# Designing a minibinder for a Knr4/Smi1-like protein

The binder covers a patch of aromatic and aliphatic side chains on the target's helices, along with a neighbouring, more polar region of loops and strands. The target is a Knr4/Smi1-like domain-containing protein from Rhizobiaceae. All structures and binding outcomes here are computed, not measured.

Target sequence: MIKELEQLIDLDHEGELSSLKPASDSDVVTIAALYPGISKRYLEFIREVGTGSTTRGFNIYEPEPARLIEQHSSFQIYQSDFHRKLFGRRPDGDVIPADAITIADTGASWRYCLCPSFGEAVFCLDMAGPTFETVSESFLSFVADTVLLNGLK

Starting binder, 68 residues: SNYYERPSKEQQKELKEEALKFIKENPKSMSDPNSEDYKQMIKHIRFFFQDSPQTPEEILEDWIKEVQ

Computed backbone of the complex, before any changes:
């Protein structure tokens, strides 16, 4: 276990990560093969801490191509002509990178993503925008600052 | 995946605010259940207020009254 991850686990004073289930070594190998260049910090986290729902309801899961979100009825509502008419939003170009993969959410209109071509950064794909913007420099920083809500004390 | 989208309270508030403005600006379509805009408004209310005990039609009726 890398030292940065040990420090992160020590920050989990409320035990929010205790409900997660570690991924098997074979699952991690499969994920790494499917997504070359995927964040090693993310892989270490799912191996040592796991996937599932935190006690506060933050969902962390195995990666899926971010474009699968286009099959969801909610994406179709946010991208409908009526939604744009209602909010007056101007369409931008395609904001979802081809190698974007979803790895977390809270059930809201956004998904947290990795993008291997952009290194260790974590992004937020907000379907209501749509927007695709950096939210953390690494997955472990993302867990510390967003999942564990350490900034809210 | 078991992770279903549920609009937040803030998203519900934003939808209502824009819907009230739309109703004020488009009273003809919002009074006609056969209009495409009415049907799409119902579809949006159904999604954003999916946990409400009211039907989407009841919610829209209440919002129409608020605009008046």
């Amino acid at each position: 276990m890398i030292k940065e991850l040990e420090q992160l686990i020590d920050l989990d004073h409320e035990g929010e990560l205790s409900s997660l289930k570690p991924a098997s070594d074979s699952d991690v190998v499969t994920i790494a093969a499917l997504y070359p260049g995927i964040s090693k910090r993310y892989l270490e986290f799912i191996r040592e801490v796991g996937t599932g729902s935190t006690t506060r309801g933050f969902n962390i899961y195995e990666p899926e191509p971010a474009r699968l979100i286009e099959q969801h009825s909610s994406f179709q509502i946010y991208q409908s002509d009526f939604h744009r008419k209602l909010f007056g939003r101007r369409p931008d170009g395609d904001v979802i990178p081809a190698d974007a993969i979803t790895i977390a959410d809270t059930g809201a209109s956004w998904r947290y993503c990795l993008c291997p071509s952009f290194g260790e950064a974590v992004f937020c794909l907000d379907m209501a925008g749509p927007t695709f913007e950096t939210v953390s420099e690494s997955f472990l920083s993302f867990v510390a600052d967003t999942v564990l809500l350490n900034g809210l004390k | 995946s078991n992770y279903y989208e549920r609009p937040s309270k803030e998203q519900q508030k934003e939808l209502k605010e824009e819907a009230l403005k739309f109703i004020k600006e488009n009273p003809k379509s919002m009074s006609d259940p056969n209009s495409e805009d009415y049907k799409q408004m119902i579809k949006h209310i159904r999604f954003f207020f999916q946990d409400s005990p009211q039907t989407p039609e009841e919610i829209l009726e209440d919002w129409i009254k608020e605009v008046q």

Binder helix 1 lies against target Phe82, Leu86 and Phe87, and helix 3 against target Ile77, Tyr78, Phe82 and His83. The binder's N-terminal loop reaches target Ser74 and Arg111. Each trial mutates the parent sequence, meaning the best binder so far, and is compared with it.

## Trial 1

Problem: Does predicted binding get worse or better with Gln12Leu?

Solution: Far worse, most likely, so Gln12 stays. This helix 1 glutamine has no lasting target contact, yet the leucine variant cannot be placed reliably. The contacts do not explain why.

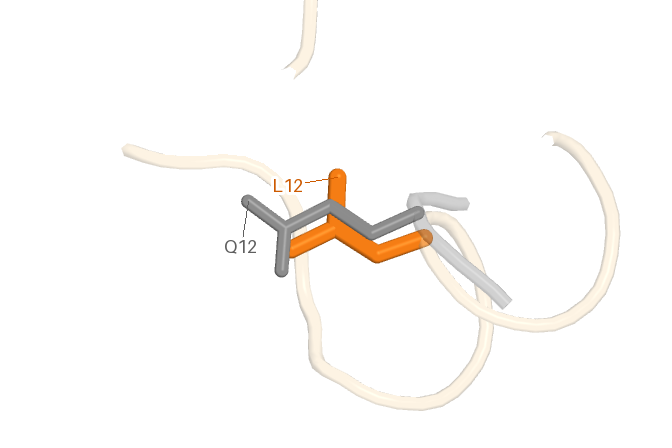
Gln12Leu laid onto the parent's pose, old side chain gray and new orange, with target residues, elsewhere blue, too distant to draw. Only one of the repeated predictions is pictured each time, with dashes for its possible hydrogen bonds; the text counts only contacts that most of the models share.

## Trial 2

Problem: Were the binder to carry Glu5Asp/Arg6Lys/Gln11Arg/Glu18Lys, how would it fare?

Solution: Likely better, and all four mutations carry forward. In the loop, the shorter Asp5 keeps a hydrogen bond to target Ser74, loses contact with Arg111 and Met127, and bonds to Ser109's backbone. Binder Lys6 gains a backbone hydrogen bond with target Gly107.

In helix 1, Arg11 trades a hydrogen bond to target Ser109 for a salt bridge with Asp126, while binder Lys18 still rests on target Leu86 and Phe87. The new charge pair plausibly helps, but no mutation is isolated.

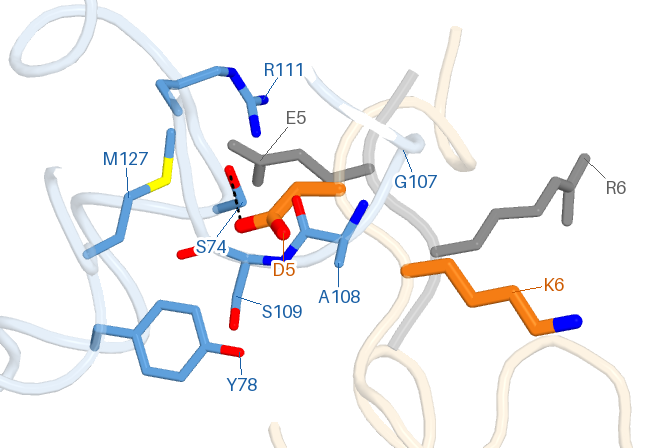
Glu5Asp/Arg6Lys beside target Ser74, Gly107, Ser109 and Arg111.

## Trial 3

Problem: How is binding affected by Tyr4Val/Asp5Leu?

Solution: Negatively, by prediction, so neither is kept. Loop position 4 only grazes the target either way. Leu5 lies against target Ser74, Arg111 and Met127 but cannot make aspartate's side-chain hydrogen bonds, which may explain the decline.

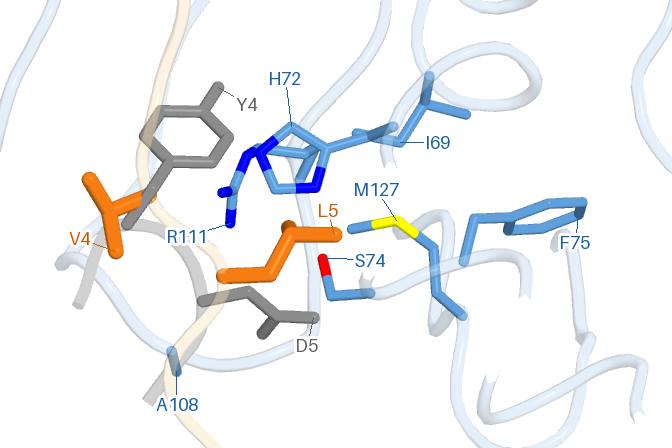
Tyr4Val/Asp5Leu near target Ser74, Arg111 and Met127.

## Trial 4

Problem: Can you tell whether Lys65Glu makes predicted binding worse or better?

Solution: Most likely neither, and Lys65 stays. This helix 4 position has no steady target contact with either charge.

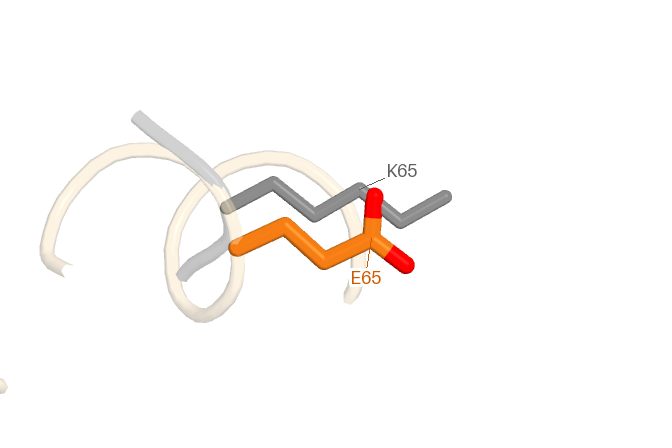
Lys65Glu, with no target residue near enough to draw.

## Trial 5

Problem: With Lys6Arg, how would the binder compare with the parent sequence?

Solution: Likely on par, so Lys6 stays. The loop loses its backbone bond with target Gly107 and the bond from binder Asp5 to target Ser74. A new hydrogen bond from binder Ser1 to target Glu64 may compensate.

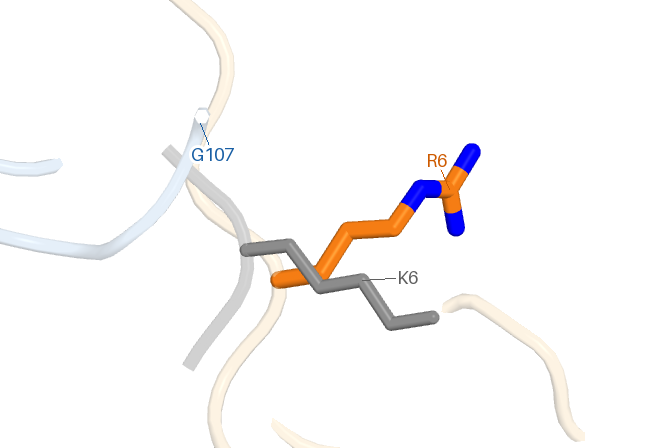
Lys6Arg beside target Gly107.

## Trial 6

Problem: What does Gln40Ile do to binding?

Solution: It is predicted to weaken it greatly, and is dropped. Gln40, in helix 3, rests against target Phe82; with isoleucine, no dependable pose emerges. A hydrophobic residue might seem suited to an aromatic neighbour, but branching near the backbone may fit poorly here.

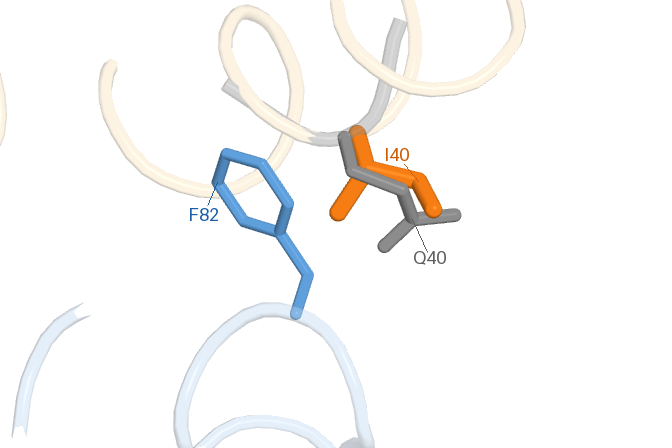
Gln40Ile beside target Phe82.

## Trial 7

Problem: Is predicted binding worse or better with Glu14Ala?

Solution: Far better, most likely, and Ala14 joins the parent sequence. Both residues touch target Phe87 from helix 1. Alanine favors helices and removes a charge beside a nonpolar ring, either of which could help. Elsewhere, binder Asp5 rearranges its contact with target Ser109 and gains a backbone bond with Gly107 and a salt bridge with Arg111.

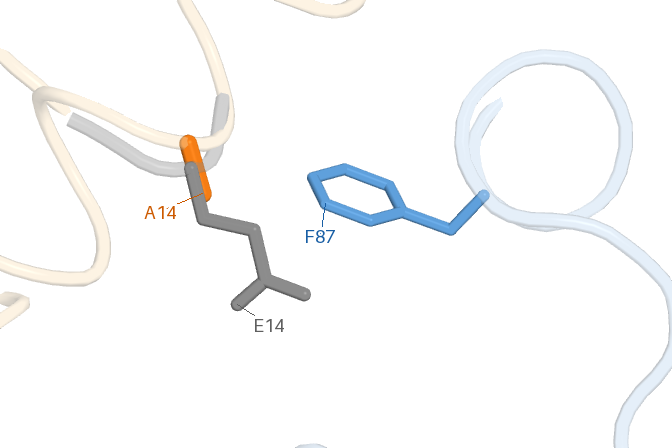
Glu14Ala beside target Phe87.

## Trial 8

Problem: How would a binder carrying Thr55Ser fare?

Solution: Likely about the same, so Thr55 remains. Both small hydroxyl side chains sit in a loop without consistently engaging the target.

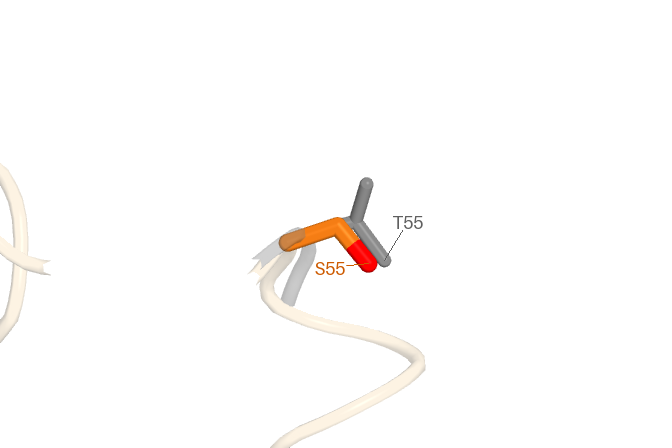
Thr55Ser, with no target residue within drawing range.

## Trial 9

Problem: How does Lys6Glu/Leu15Arg/Phe22Asp/Asp37Gly affect binding?

Solution: Very negatively, by prediction; the variant has no reliable pose and is discarded. In the parent sequence, Leu15 and Phe22 cover target Phe82, Leu86 and Phe87, binder Asp37 pairs with target Lys85, and binder Lys6 bonds to target Gly107. Burying charges and removing a salt bridge could both hurt.

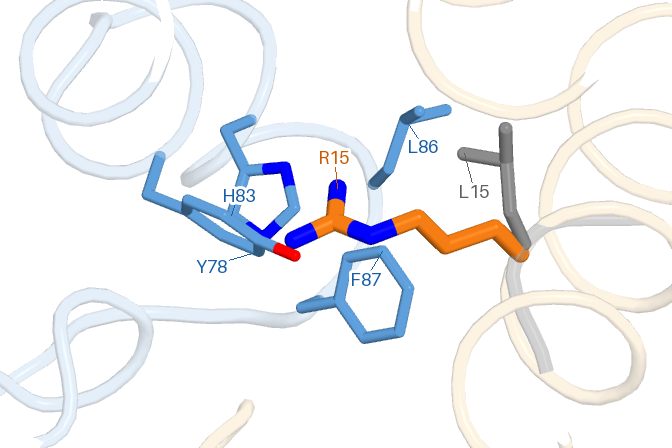
Leu15Arg laid onto the parent's pose, near target Tyr78, His83, Leu86 and Phe87.

## Trial 10

Problem: Should we expect worse or better binding from Arg11Leu/Gln40Trp/His44Ile/Phe47Trp?

Solution: Far worse, most likely, and none is kept. The binder's placement becomes uncertain. Leu11 cannot replace the salt bridge to target Asp126, nor binder Ile44 the hydrogen bond to target His83. The tryptophans may also crowd target Phe82, Ile77 and Tyr78.

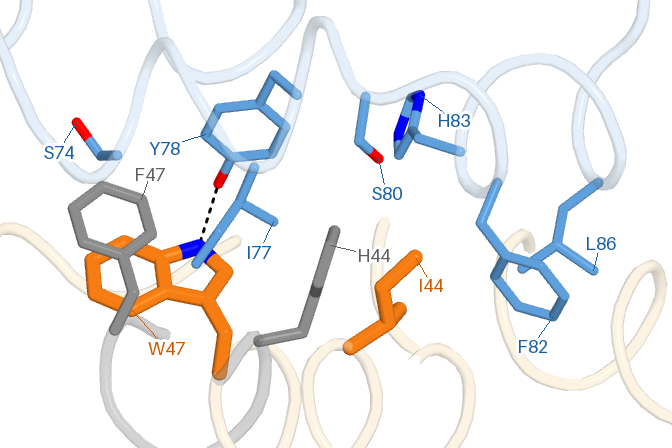
His44Ile/Phe47Trp among target Ile77, Tyr78, Phe82 and His83.

## Trial 11

Problem: Were we to introduce Tyr4Asn/Arg11Val/Leu15Ile/Lys18Leu, how would the binder do?

Solution: Likely far worse, so the parent sequence stands. No convincing complex is modelled. Valine removes the charge facing target Asp126, while binder positions 15 and 18 change shape against target Phe87. Their separate effects are unknown.

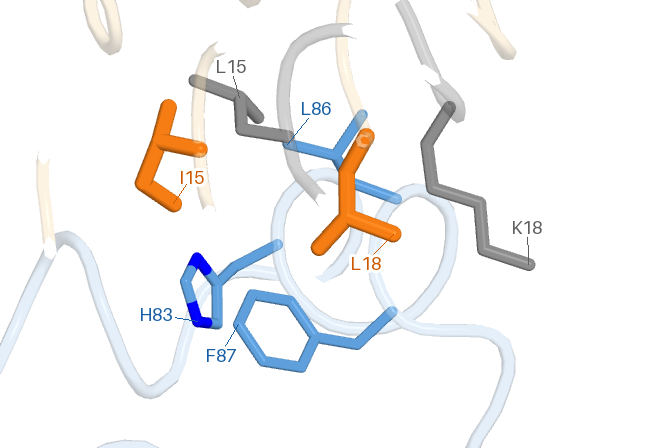
Leu15Ile/Lys18Leu near target His83, Leu86 and Phe87.

## Trial 12

Problem: How does binding respond to His44Tyr/Phe47Val?

Solution: It is predicted to fall sharply, with no trustworthy pose, and both are dropped. In helix 3, His44 hydrogen-bonds to target His83, and binder Phe47 covers target Ser74, Ile77 and Tyr78. Tyrosine may be too long for the first site, and valine too small for the second.

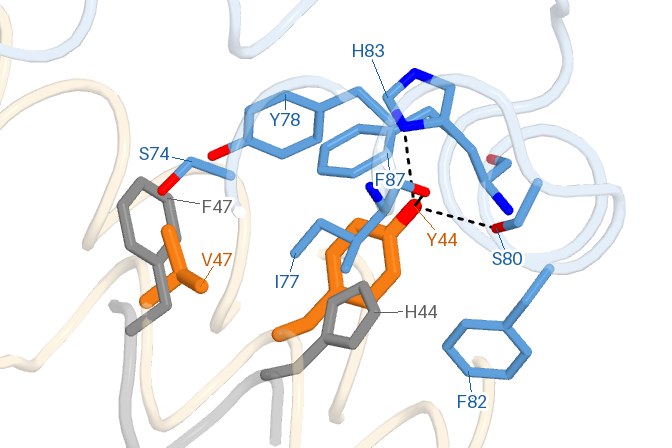
His44Tyr/Phe47Val among target Ser74, Ile77, Tyr78 and His83.

## Trial 13

Problem: Does Lys6Ala/Lys43Ala make predicted binding worse or better?

Solution: Worse, most likely, so both lysines stay. Ala6 loses the backbone bond with target Gly107, and binder Ala43 hardly reaches target Ile77, where lysine's long chain rests. Since Lys6Arg loses the same bond without evident cost, lost packing or positive charge may matter more.

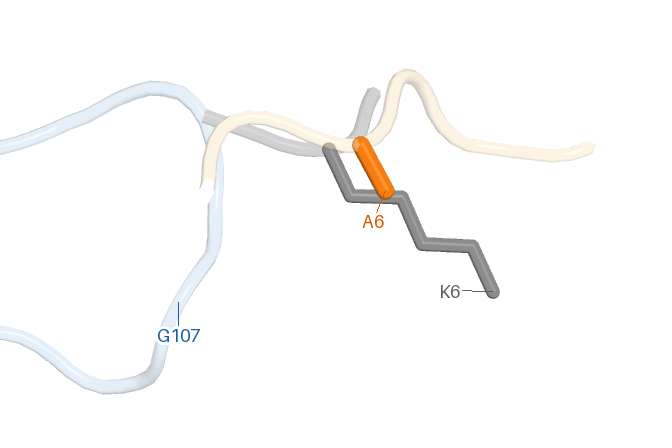
Lys6Ala beside target Gly107.

## Trial 14

Problem: How would Tyr4Gln/Arg11Glu fare against the parent sequence?

Solution: Likely far worse, and neither carries forward. Position 4 still just brushes target Gly107. Binder Glu11 hydrogen-bonds to target Tyr78 and Ser109, but the Asp126 salt bridge disappears, and the like charges may repel. Binder Asp5 also loses its backbone bonds to target Gly107 and Ser109.

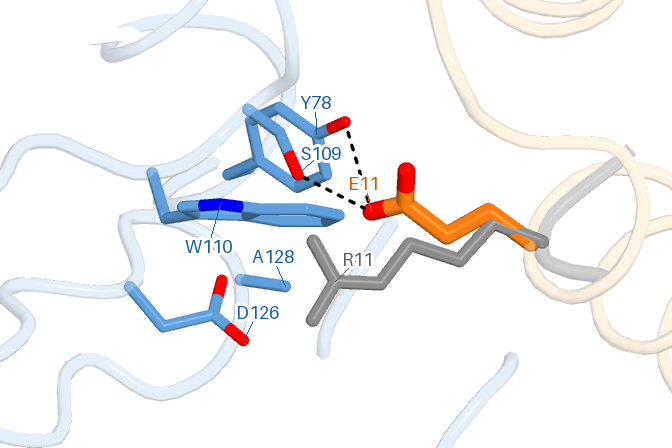
Arg11Glu near target Tyr78, Ser109 and Asp126.

## Trial 15

Problem: How is binding affected by Phe47Tyr?

Solution: Negatively, as modelled, so Phe47 stays. The ring still meets target Ser74, Ile77 and Tyr78, but binder Asp5 loses its bonds to target Gly107, Ser109 and Arg111. The added hydroxyl may disturb that polar network.

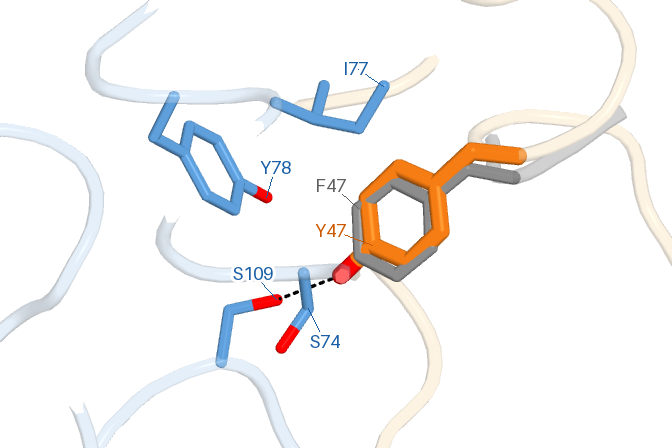
Phe47Tyr beside target Ser74, Ile77, Tyr78 and Ser109.

## Trial 16

Problem: Can you tell whether predicted binding gets worse or better with Asp5Gln/Lys6Tyr/Arg11Asn/Gln40Tyr?

Solution: Far worse, most likely; the variant cannot be placed securely and is set aside. It removes the charges that pair with target Arg111 and Asp126, and puts bulky rings beside target Gly107 and Phe82. Any of these could contribute.

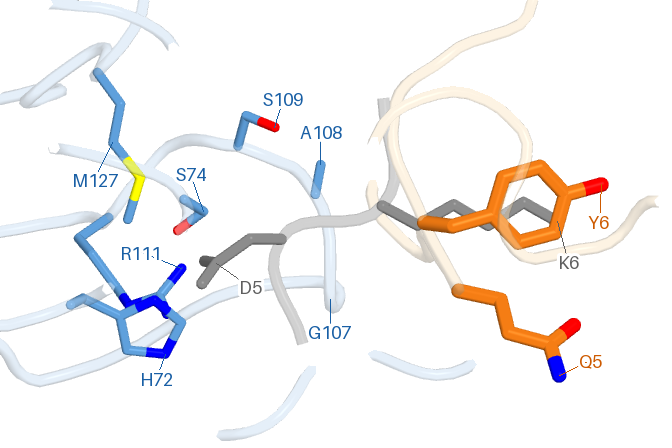
Asp5Gln/Lys6Tyr laid onto the parent's pose, near target Ser74, Gly107, Ser109 and Arg111.

## Trial 17

Problem: Were the binder to carry Tyr4Arg/Lys18Arg, how would it fare?

Solution: Likely better, and both are kept. Arg4, like tyrosine, only skims the target. Arg18 preserves the packing against target Leu86 and Phe87 and adds a hydrogen bond to Leu86's backbone. Arginine's longer reach may account for the gain, though neither mutation is tested alone.

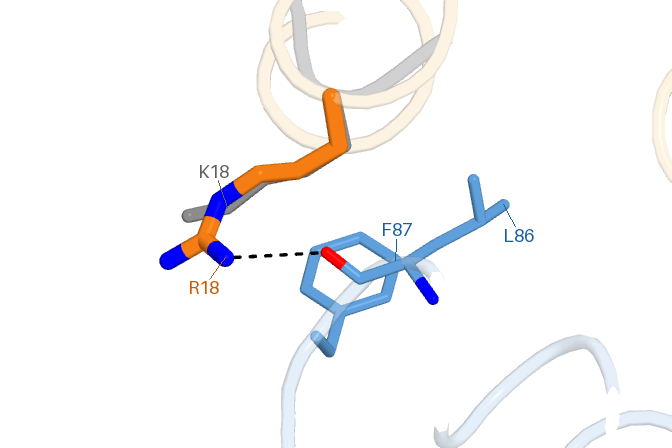
Lys18Arg beside target Leu86 and Phe87.

## What this target wants from a binder

The best design overall carries Tyr4Arg/Glu5Asp/Arg6Lys/Gln11Arg/Glu14Ala/Glu18Arg and is predicted to bind far better than the start, with a confidently modelled interface.

Final sequence: SNYRDKPSKERQKALKERALKFIKENPKSMSDPNSEDYKQMIKHIRFFFQDSPQTPEEILEDWIKEVQ

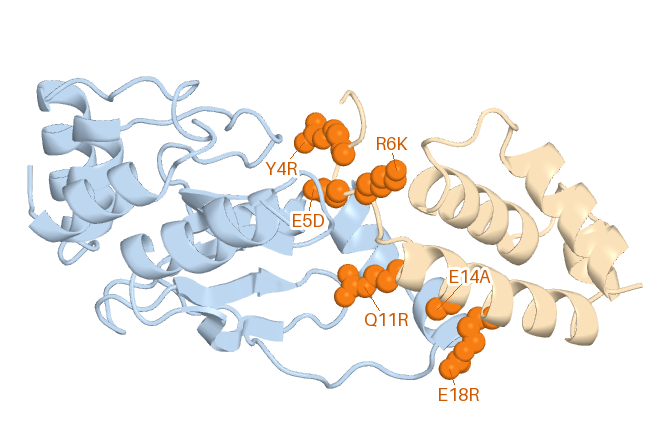
The final complex, target pale blue and binder pale orange, with side chains that differ from the start as orange spheres.

Over target Phe82, Leu86 and Phe87, the predictions favor a helix 1 with small Ala14, hydrophobic Leu15 and Phe22, and long Arg18. Of these, only Ala14 has its benefit isolated. On helix 3, they favor keeping Gln40 and Met41 against target Phe82, and the rings of binder His44, Phe47 and Phe48 over target Ile77, Tyr78 and His83. Binder Asp37 and Lys43 flank these, meeting target Lys85 and Ile77 respectively.

In the polar region, the predictions favor complementary charges: acidic binder Asp5 by target Ser74 and Arg111, and basic binder Arg11 opposite target Asp126. Binder position 6 accepts lysine or arginine.

They disfavor leucine at binder position 12, isoleucine at 40 and tyrosine at 47. Combined mutations also suggest avoiding charges at 15 and 22, reshaped side chains at 44 and 47, and loss of the matched charges at 5 and 11.